Student: The target is an RpiB/LacA/LacB family sugar-phosphate isomerase from Vagococcus.

Target sequence: MKIGIGSDHAGYQLKERVLKEVSLAGMEWVDIGCETDQVKSSHVLTAEEMSRLVLAGDLDLGILVCGTGIGMSLVANRHPGIRAAVANDVYSAIKSKEHNHANILCIGARVLGVEQAELVIESWLQTTPDQAYQEIVESLDR

Starting minibinder: SRRRRRARIARAVEILRAILARGDYDGMSPAELLRALRRDGLPVRAVRSRDGRPIYLLRFGDDVVLLDREEFAEAVRRARR

Predicted structure:
Amino acid sequence: MKIGIGSDHAGYQLKERVLKEVSLAGMEWVDIGCETDQVKSSHVLTAEEMSRLVLAGDLDLGILVCGTGIGMSLVANRHPGIRAAVANDVYSAIKSKEHNHANILCIGARVLGVEQAELVIESWLQTTPDQAYQEIVESLDR
Amino acid sequence: SRRRRRARIARAVEILRAILARGDYDGMSPAELLRALRRDGLPVRAVRSRDGRPIYLLRFGDDVVLLDREEFAEAVRRARR
């Protein structure tokens, strides 16, 4: 599986730490940027690119990191077929995947410390969507 | 999958045709083209994978695609035909 990760400048350091510390069997990271925290970068562009790549199947899942995660989720959710969830805790992360079939996780570098963010991400990546919810989820894309 | 790969290459061909029409890139190998596009500030950039393989993000308007080196080279060849 190819897992995209992207950030703006505010999420850059957390993204870099996640890339170093989170490794799951059968999963390959694709870092779509940004490449530095020294220059402001557009959370809108990064979330838009991630959404397009996930919809097209170039990436299987996406993770977006900014200050709060909220702005990127709003951008991502403008794309029919994208289900971006802001999850600040393990329970919300698991349920967003299990029940809502989230295909993009959004987190905030100003909200989560590194170790909590790693746990949230690992839990989300390891959660299998519950197929009992598929009809409900598909009805939302109409 | 093989279907997804074909779709990525087809999208890349469309993006590359639009880019190539905007400048003088004739005669360049795929590697030379990539360097020239990045030098010219066009919407082609390298992205990282953990295994160190080069992966390229091509963007033009609302179209975005991720390609490995071989897929990029194939898309360049097709875009010129």
């Amino acid at each position: 599986m190819k897992i995209g990760i992207g950030s703006d400048h505010a999420g850059y350091q957390l993204k870099e730490r996640v890339l170093k510390e989170v490794s799951l069997a059968g999963m390959e990271w694709v870092d779509i940027g940004c490449e530095t925290d020294q220059v402001k970068s557009s959370h809108v562009l990064t979330a838009e690119e991630m959404s397009r790549l996930v919809l097209a199947g170039d990436l299987d899942l996406g993770i977006l990191v900014c200050g709060t995660g909220i702005g990127m989720s709003l951008v991502a959710n403008r794309h029919p077929g994208i289900r971006a969830a802001v999850a600040n805790d393990v329970y919300s992360a698991i349920k967003s995947k299990e029940h809502n079939h989230a295909n993009i996780l959004c987190i905030g570098a100003r909200v989560l410390g590194v170790e909590q963010a790693e746990l949230v991400i690992e839990s989300w990546l390891q959660t299998t969507p519950d197929q009992a919810y598929q009809e409900i989820v598909e009805s939302l894309d109409r | 999958s093989r279907r997804r790969r074909r779709a990525r290459i087809a999208r890349a061909v469309e993006i590359l045709r639009a880019i190539l029409a905007r400048g003088d890139y004739d005669g360049m190998s795929p590697a030379e083209l990539l360097r020239a596009l990045r030098r010219d500030g066009l919407p082609v950039r390298a992205v990282r994978s953990r295994d160190g393989r080069p992966i390229y993000l091509l963007r033009f308007g609302d179209d975005v695609v991720l390609l490995d080196r071989e897929e990029f080279a194939e898309a360049v060849r097709r875009a010129r035909r």

Tutor: All structures and effects here come from comparing computed predictions, and none is measured.

Student: The first trial makes the binder replacements R8->K and L66->Y. R8 rests against the target's D58, near K2. L66 packs against the target's L53, D58 and L59, with a backbone hydrogen bond to D58. How would the variant fare?

Tutor: Likely far worse than the starting design, which remains the template, our running best. No reliable bound arrangement emerges. Tyrosine may be too bulky for that patch, but either replacement could be responsible.

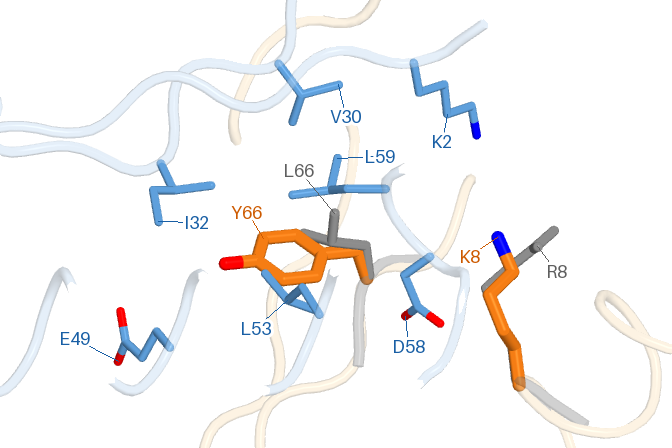
R8->K and L66->Y, overlaid on the earlier pose near target K2, L53, D58 and L59, with old side chains gray, new ones orange and target residues blue. Only one of the repeated predictions is pictured each time, with dashes for its possible hydrogen bonds; the text counts only contacts that most of the models share.

Student: What do A46->N and R59->Y do to binding? A46 grazes the target's E35, while R59 lies against L45 and E49 and forms a salt bridge with E49.

Tutor: They are predicted to weaken it. N46 still grazes E35, and Y59 only brushes E49. Although binder L57 gains contact with target L53, the lost charge pair is a plausible cost.

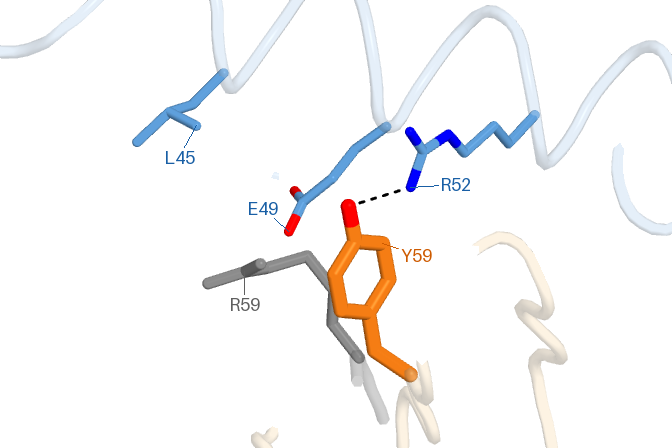
R59->Y beside target L45, E49 and R52.

Student: How does R50->S affect the bound state? This loop arginine hydrogen-bonds to the target's S23 and V22 backbone, and touches S23 and W29.

Tutor: The modelled complex is greatly stabilised, and this becomes the template. S50 nestles against W29 and hydrogen-bonds to its backbone, including a backbone-to-backbone bond. Binder S49 gains a hydrogen bond to target E28, and binder D62 one to R52. A small side chain probably lets the loop settle along the target's strand.

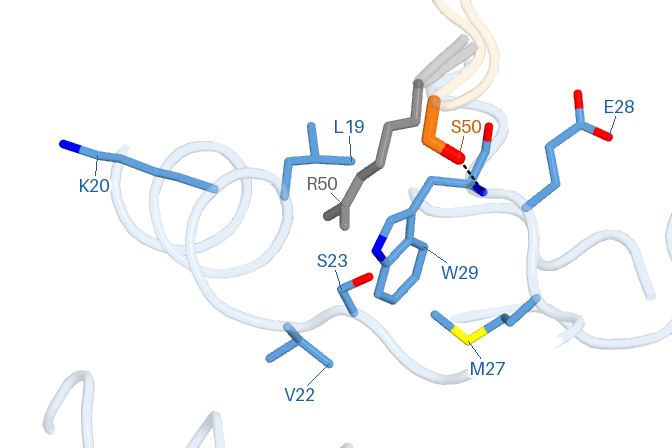
R50->S with target V22, S23, E28 and W29.

Student: D62, in another loop, meets the target's R52 through a salt bridge, packing and a backbone hydrogen bond. How would D62->W compare?

Tutor: Likely on par, so the template stands. W62 keeps the backbone bond and lies against target L45, E48 and R52. The wider contact may offset the missing salt bridge.

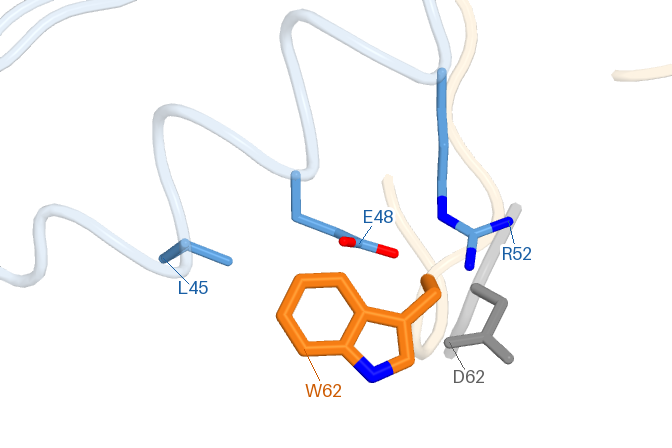
D62->W with target L45, E48 and R52.

Student: What do S50->R and L66->I do together? S50 is paired with the target's W29, and L66 sits against L53, D58 and L59.

Tutor: Predicted binding weakens sharply, with no dependable placement of the binder. Restoring arginine undoes the earlier gain, so isoleucine's share is unclear.

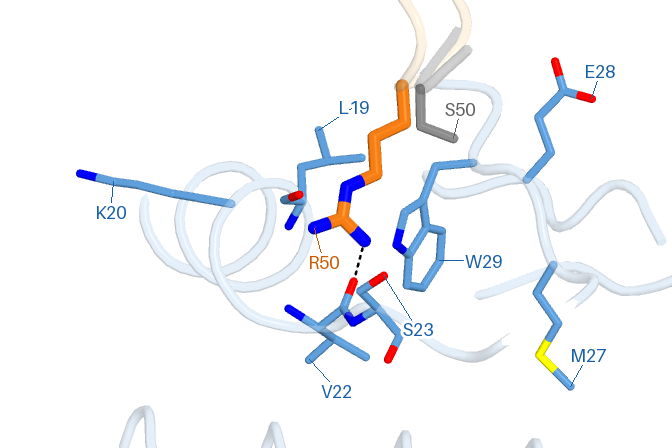
S50->R near target V22, S23 and W29.

Student: R11, on the first helix, forms a salt bridge with the target's D58. What is the impact of R11->Q?

Tutor: The bound state is destabilised in the prediction. Q11 makes no lasting target contact, suggesting that a shorter, neutral side chain cannot stand in for the charge pair.

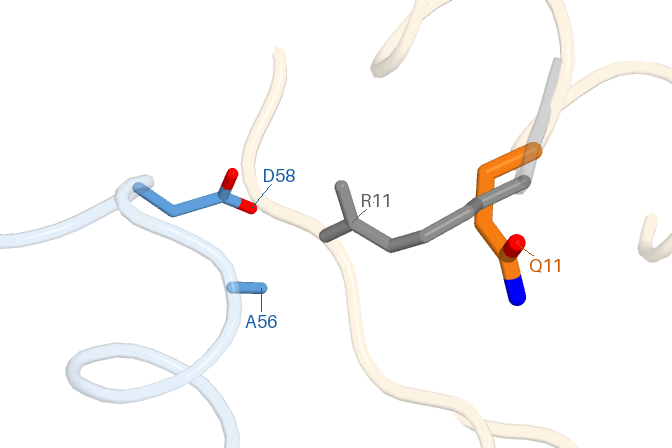
R11->Q with target A56 and D58.

Student: S49 hydrogen-bonds to the target's E28. How would S49->Y fare?

Tutor: Likely worse than the template. Y49 still bonds to E28 and adds packing against target K2, E28 and V30, while binder D51 no longer sits close to E28's like charge. That all looks favorable, so the contacts don't explain the loss.

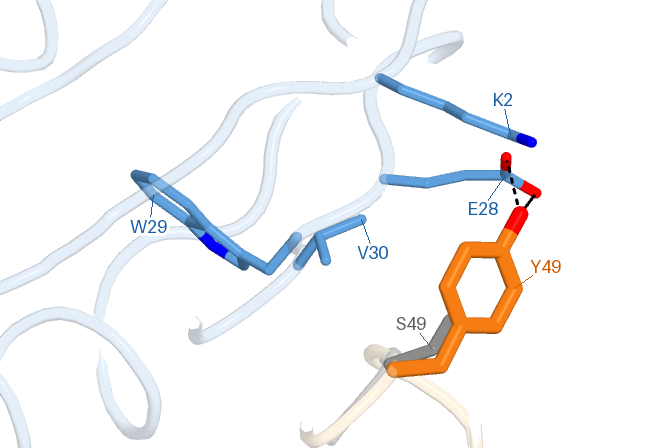
S49->Y with target K2, E28 and V30.

Student: What do V47->L and D51->V do to binding? V47 only skims the target's V30, D31 and I32, and D51 lies against the similarly charged E28.

Tutor: They are expected to strengthen it, and both enter the template. L47 packs onto V30 and I32, V51 rests on E28, and binder L57 gains contact with target L53. Better hydrophobic reach and less repulsion could each help, but their shares can't be separated.

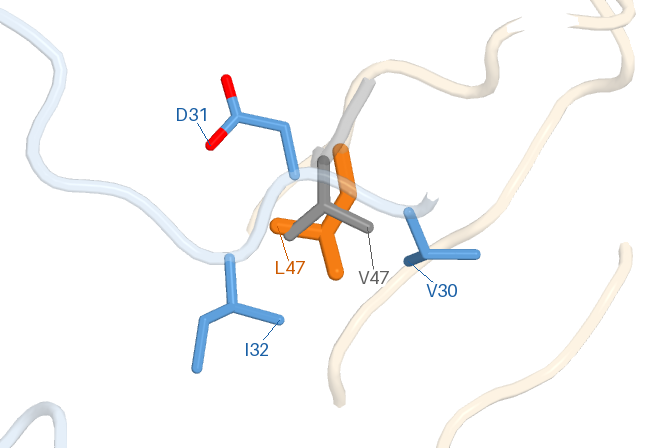
V47->L with target V30, D31 and I32.

Student: How do R48->A and R53->M affect the complex? R48 forms salt bridges with the target's E16 and D31, near K15, and pairs with D31's backbone. R53 forms a salt bridge with E28, near K2.

Tutor: The computed complex is severely destabilised, and no trustworthy pose remains. The loop probably needs at least one of these charges to hold that acidic surface.

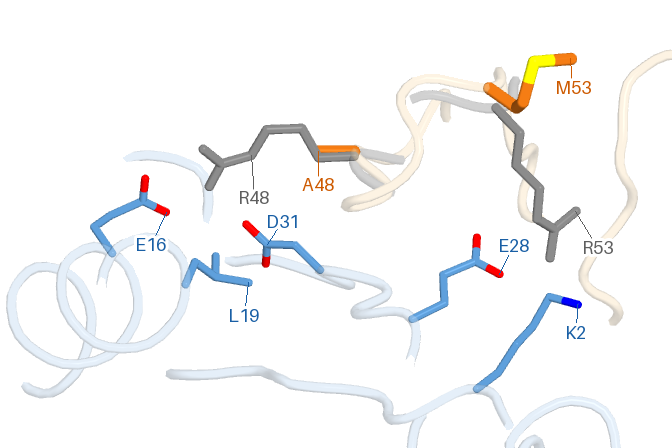
R48->A and R53->M with target K2, E16, E28 and D31.

Student: R59 packs against the target's E49 and pairs with its charge. How would R59->K fare?

Tutor: Likely level with the template, which keeps arginine. K59 preserves both interactions, so either long, positive side chain seems to serve.

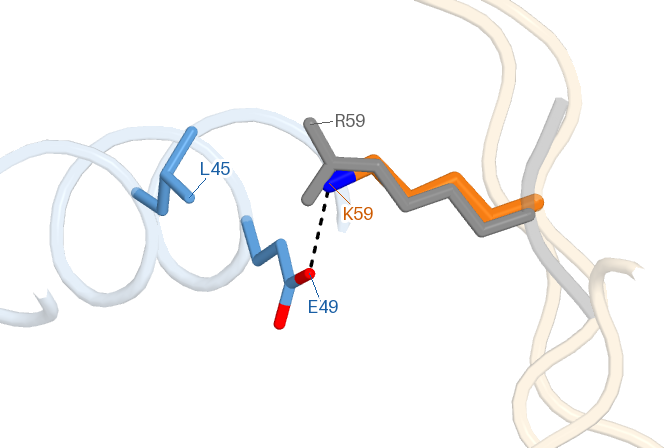
R59->K with target L45 and E49.

Student: What do R45->T and L47->R do to binding? R45 hydrogen-bonds to the target's I32 backbone and forms a salt bridge with E49, while L47 covers V30 and I32.

Tutor: They weaken predicted binding considerably. R47 finds salt bridges with target D31 and E35, but T45 merely grazes E35. Binder R4 and R48 also lose their bridges to target D60 and E16. The new charge pairs apparently cannot repay the lost anchoring.

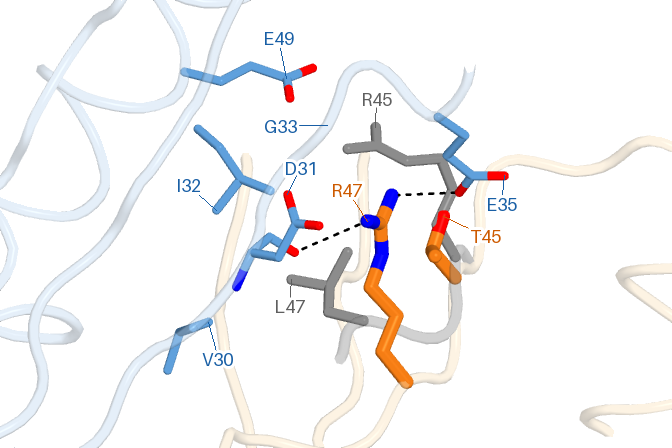
R45->T and L47->R with target V30, D31, I32, E35 and E49.

Student: V65, on the third strand, has only glancing contact with the target's L53 and D58. What is the impact of V65->L?

Tutor: The modelled bound state is destabilised. L65 touches no more than valine did. Binder R8 gains a salt bridge to target D58, but R11 and R4 lose theirs to D58 and D60, and binder L57 leaves target L53. Leucine may shift how the helix sits against the sheet.

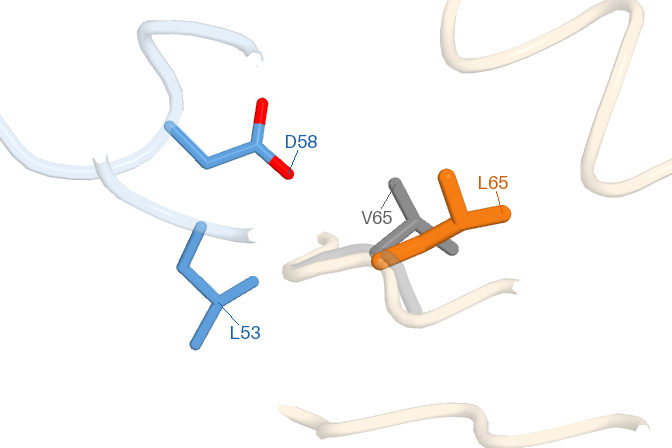
V65->L with target L53 and D58.

Student: How would R45->L with L47->A fare? Again, R45 holds the target's I32 backbone and E49, and L47 covers V30 and I32.

Tutor: Likely far worse. Both new residues barely reach the target, and binder R4 and D62 lose their salt bridges to target D60 and R52. Leucine cannot make arginine's polar bonds, and alanine is probably too short, though neither is tested alone.

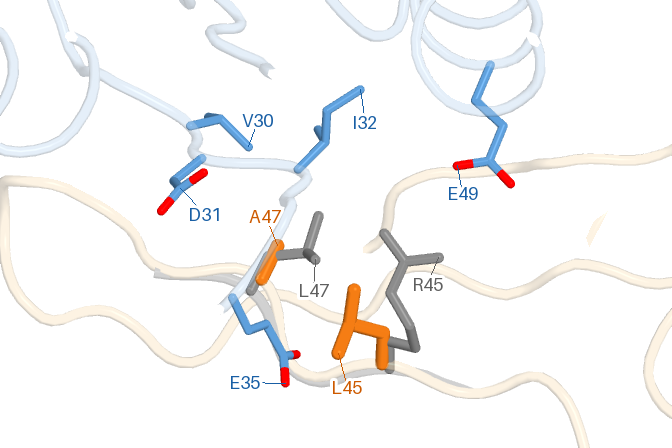
R45->L and L47->A with target V30, I32, E35 and E49.

Student: What does S50->R alone do, given serine's packing and hydrogen bonds with the target's W29?

Tutor: It is predicted to weaken binding greatly. R50 keeps the backbone pairing with W29 and reaches target V22 and S23, but binder R53 loses its salt bridge to target E28. So backbone pairing seems insufficient, and the long side chain may unsettle the loop.

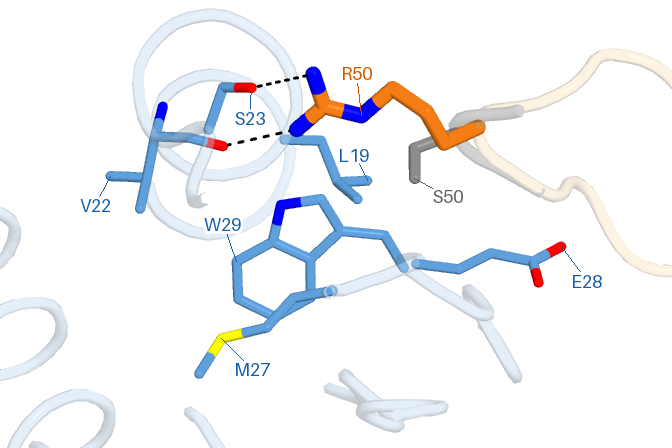
S50->R with target V22, S23, E28 and W29.

Student: L67, on the third strand, has no consistent contact with the target. How does L67->V affect the bound state?

Tutor: The prediction shows it stabilised, and V67 joins the template. It makes no steady contact either, so the interface offers no explanation. Valine favors strands and might support the one carrying V64 and L66.

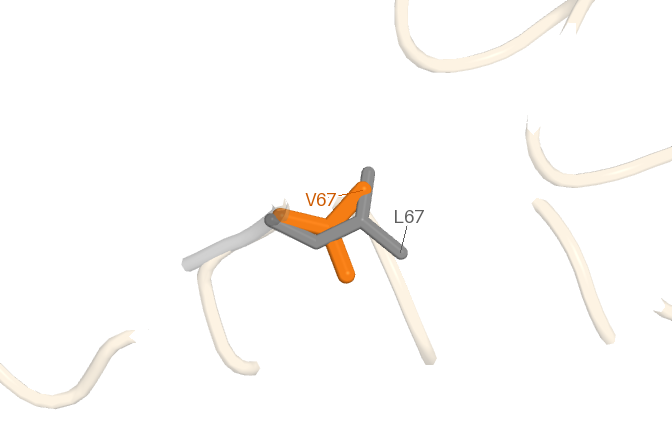
L67->V, with no target residue close enough to be drawn.

Student: R4 forms a salt bridge with the target's D60, and L57 packs against L53. How would R4->F with L57->N compare?

Tutor: Likely far worse than the template. F4 has no stable contact, N57 hydrogen-bonds to target E49 instead, and binder I55 loses its packing on target V30. Giving up a charge pair and hydrophobic contact together probably outweighs the new bond.

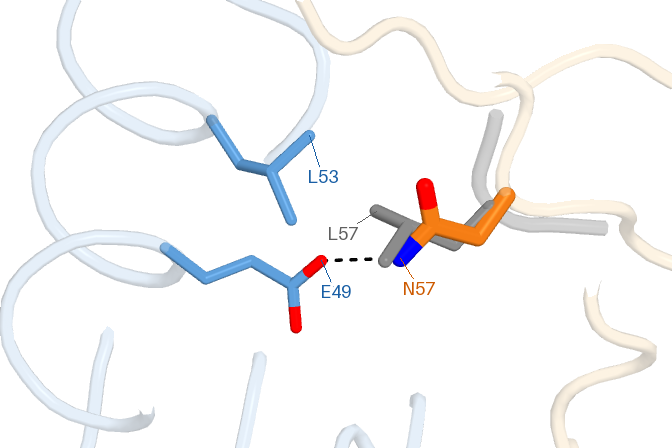
L57->N with target E49 and L53.

Student: With V67 in place and S50 still paired with the target's W29, what does S50->R do?

Tutor: Expected binding again drops steeply. R50 stays on W29 and bonds to the target's L19 backbone, but binder R53, I55 and L57 lose packing against target E28, V30 and L53. Arginine again seems to be accommodated at its neighbors' expense.

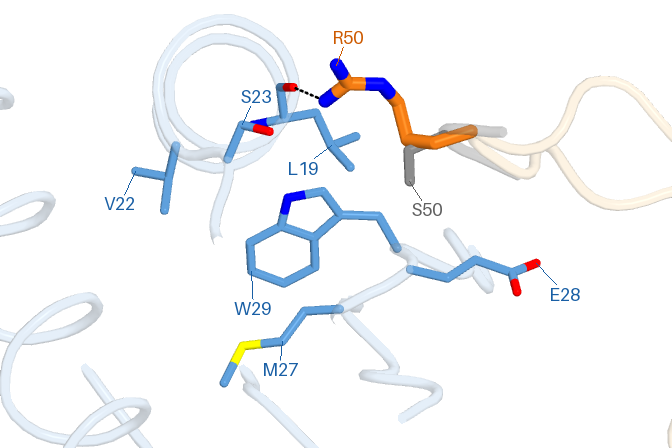
S50->R with target L19, E28 and W29.

Student: R59 has its salt bridge with the target's E49. What is the impact of R59->A?

Tutor: The computed bound state is destabilised, and A59 makes no lasting contact. Since lysine is tolerated, while tyrosine appears in a poorer variant, positive charge is probably what counts here.

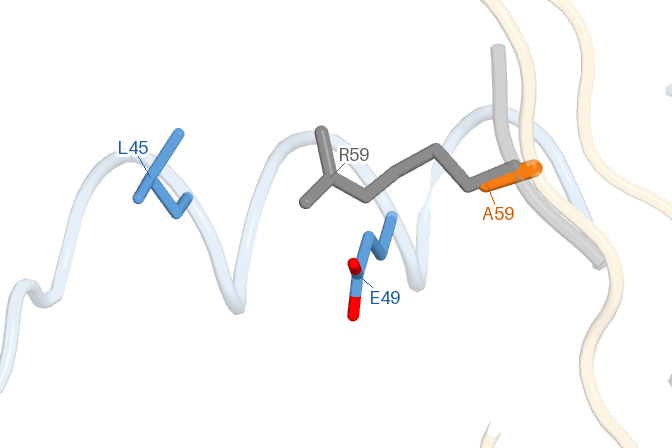
R59->A with target L45 and E49.

Student: Which design is best overall?

Tutor: The one carrying V47->L, R50->S, D51->V and L67->V. It is predicted to bind far better than the start, with a confidently modelled interface.

Final sequence: SRRRRRARIARAVEILRAILARGDYDGMSPAELLRALRRDGLPVRALRSSVGRPIYLLRFGDDVVLVDREEFAEAVRRARR

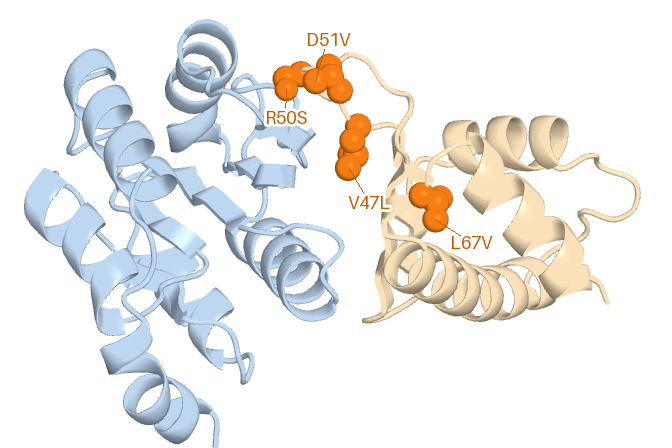
The whole final complex, with the target pale blue, the binder pale orange and side chains that differ from the start as orange spheres.

Student: What does this target want from a binder?

Tutor: The predictions favor a loop lying along the target's E28 to I32 stretch, with small serines at binder positions 49 and 50, and L47 paired with an uncharged V51. Binder L47, I55, L57, V64 and L66 supply hydrophobic cover for target V30, I32, L53 and L59, and valine is preferred at 65 and 67.

Around that core, they favor positive side chains facing the target's acids: R11 for D58, and arginine or lysine at 59 for E49. R4, R45, R48 and R53 also look worth keeping, for target D60, E49, E16, D31 and E28, though each is changed only alongside another residue. Position 62 accepts aspartate or tryptophan. The predictions argue against arginine at 50, tyrosine at 49 and stripping those positive charges.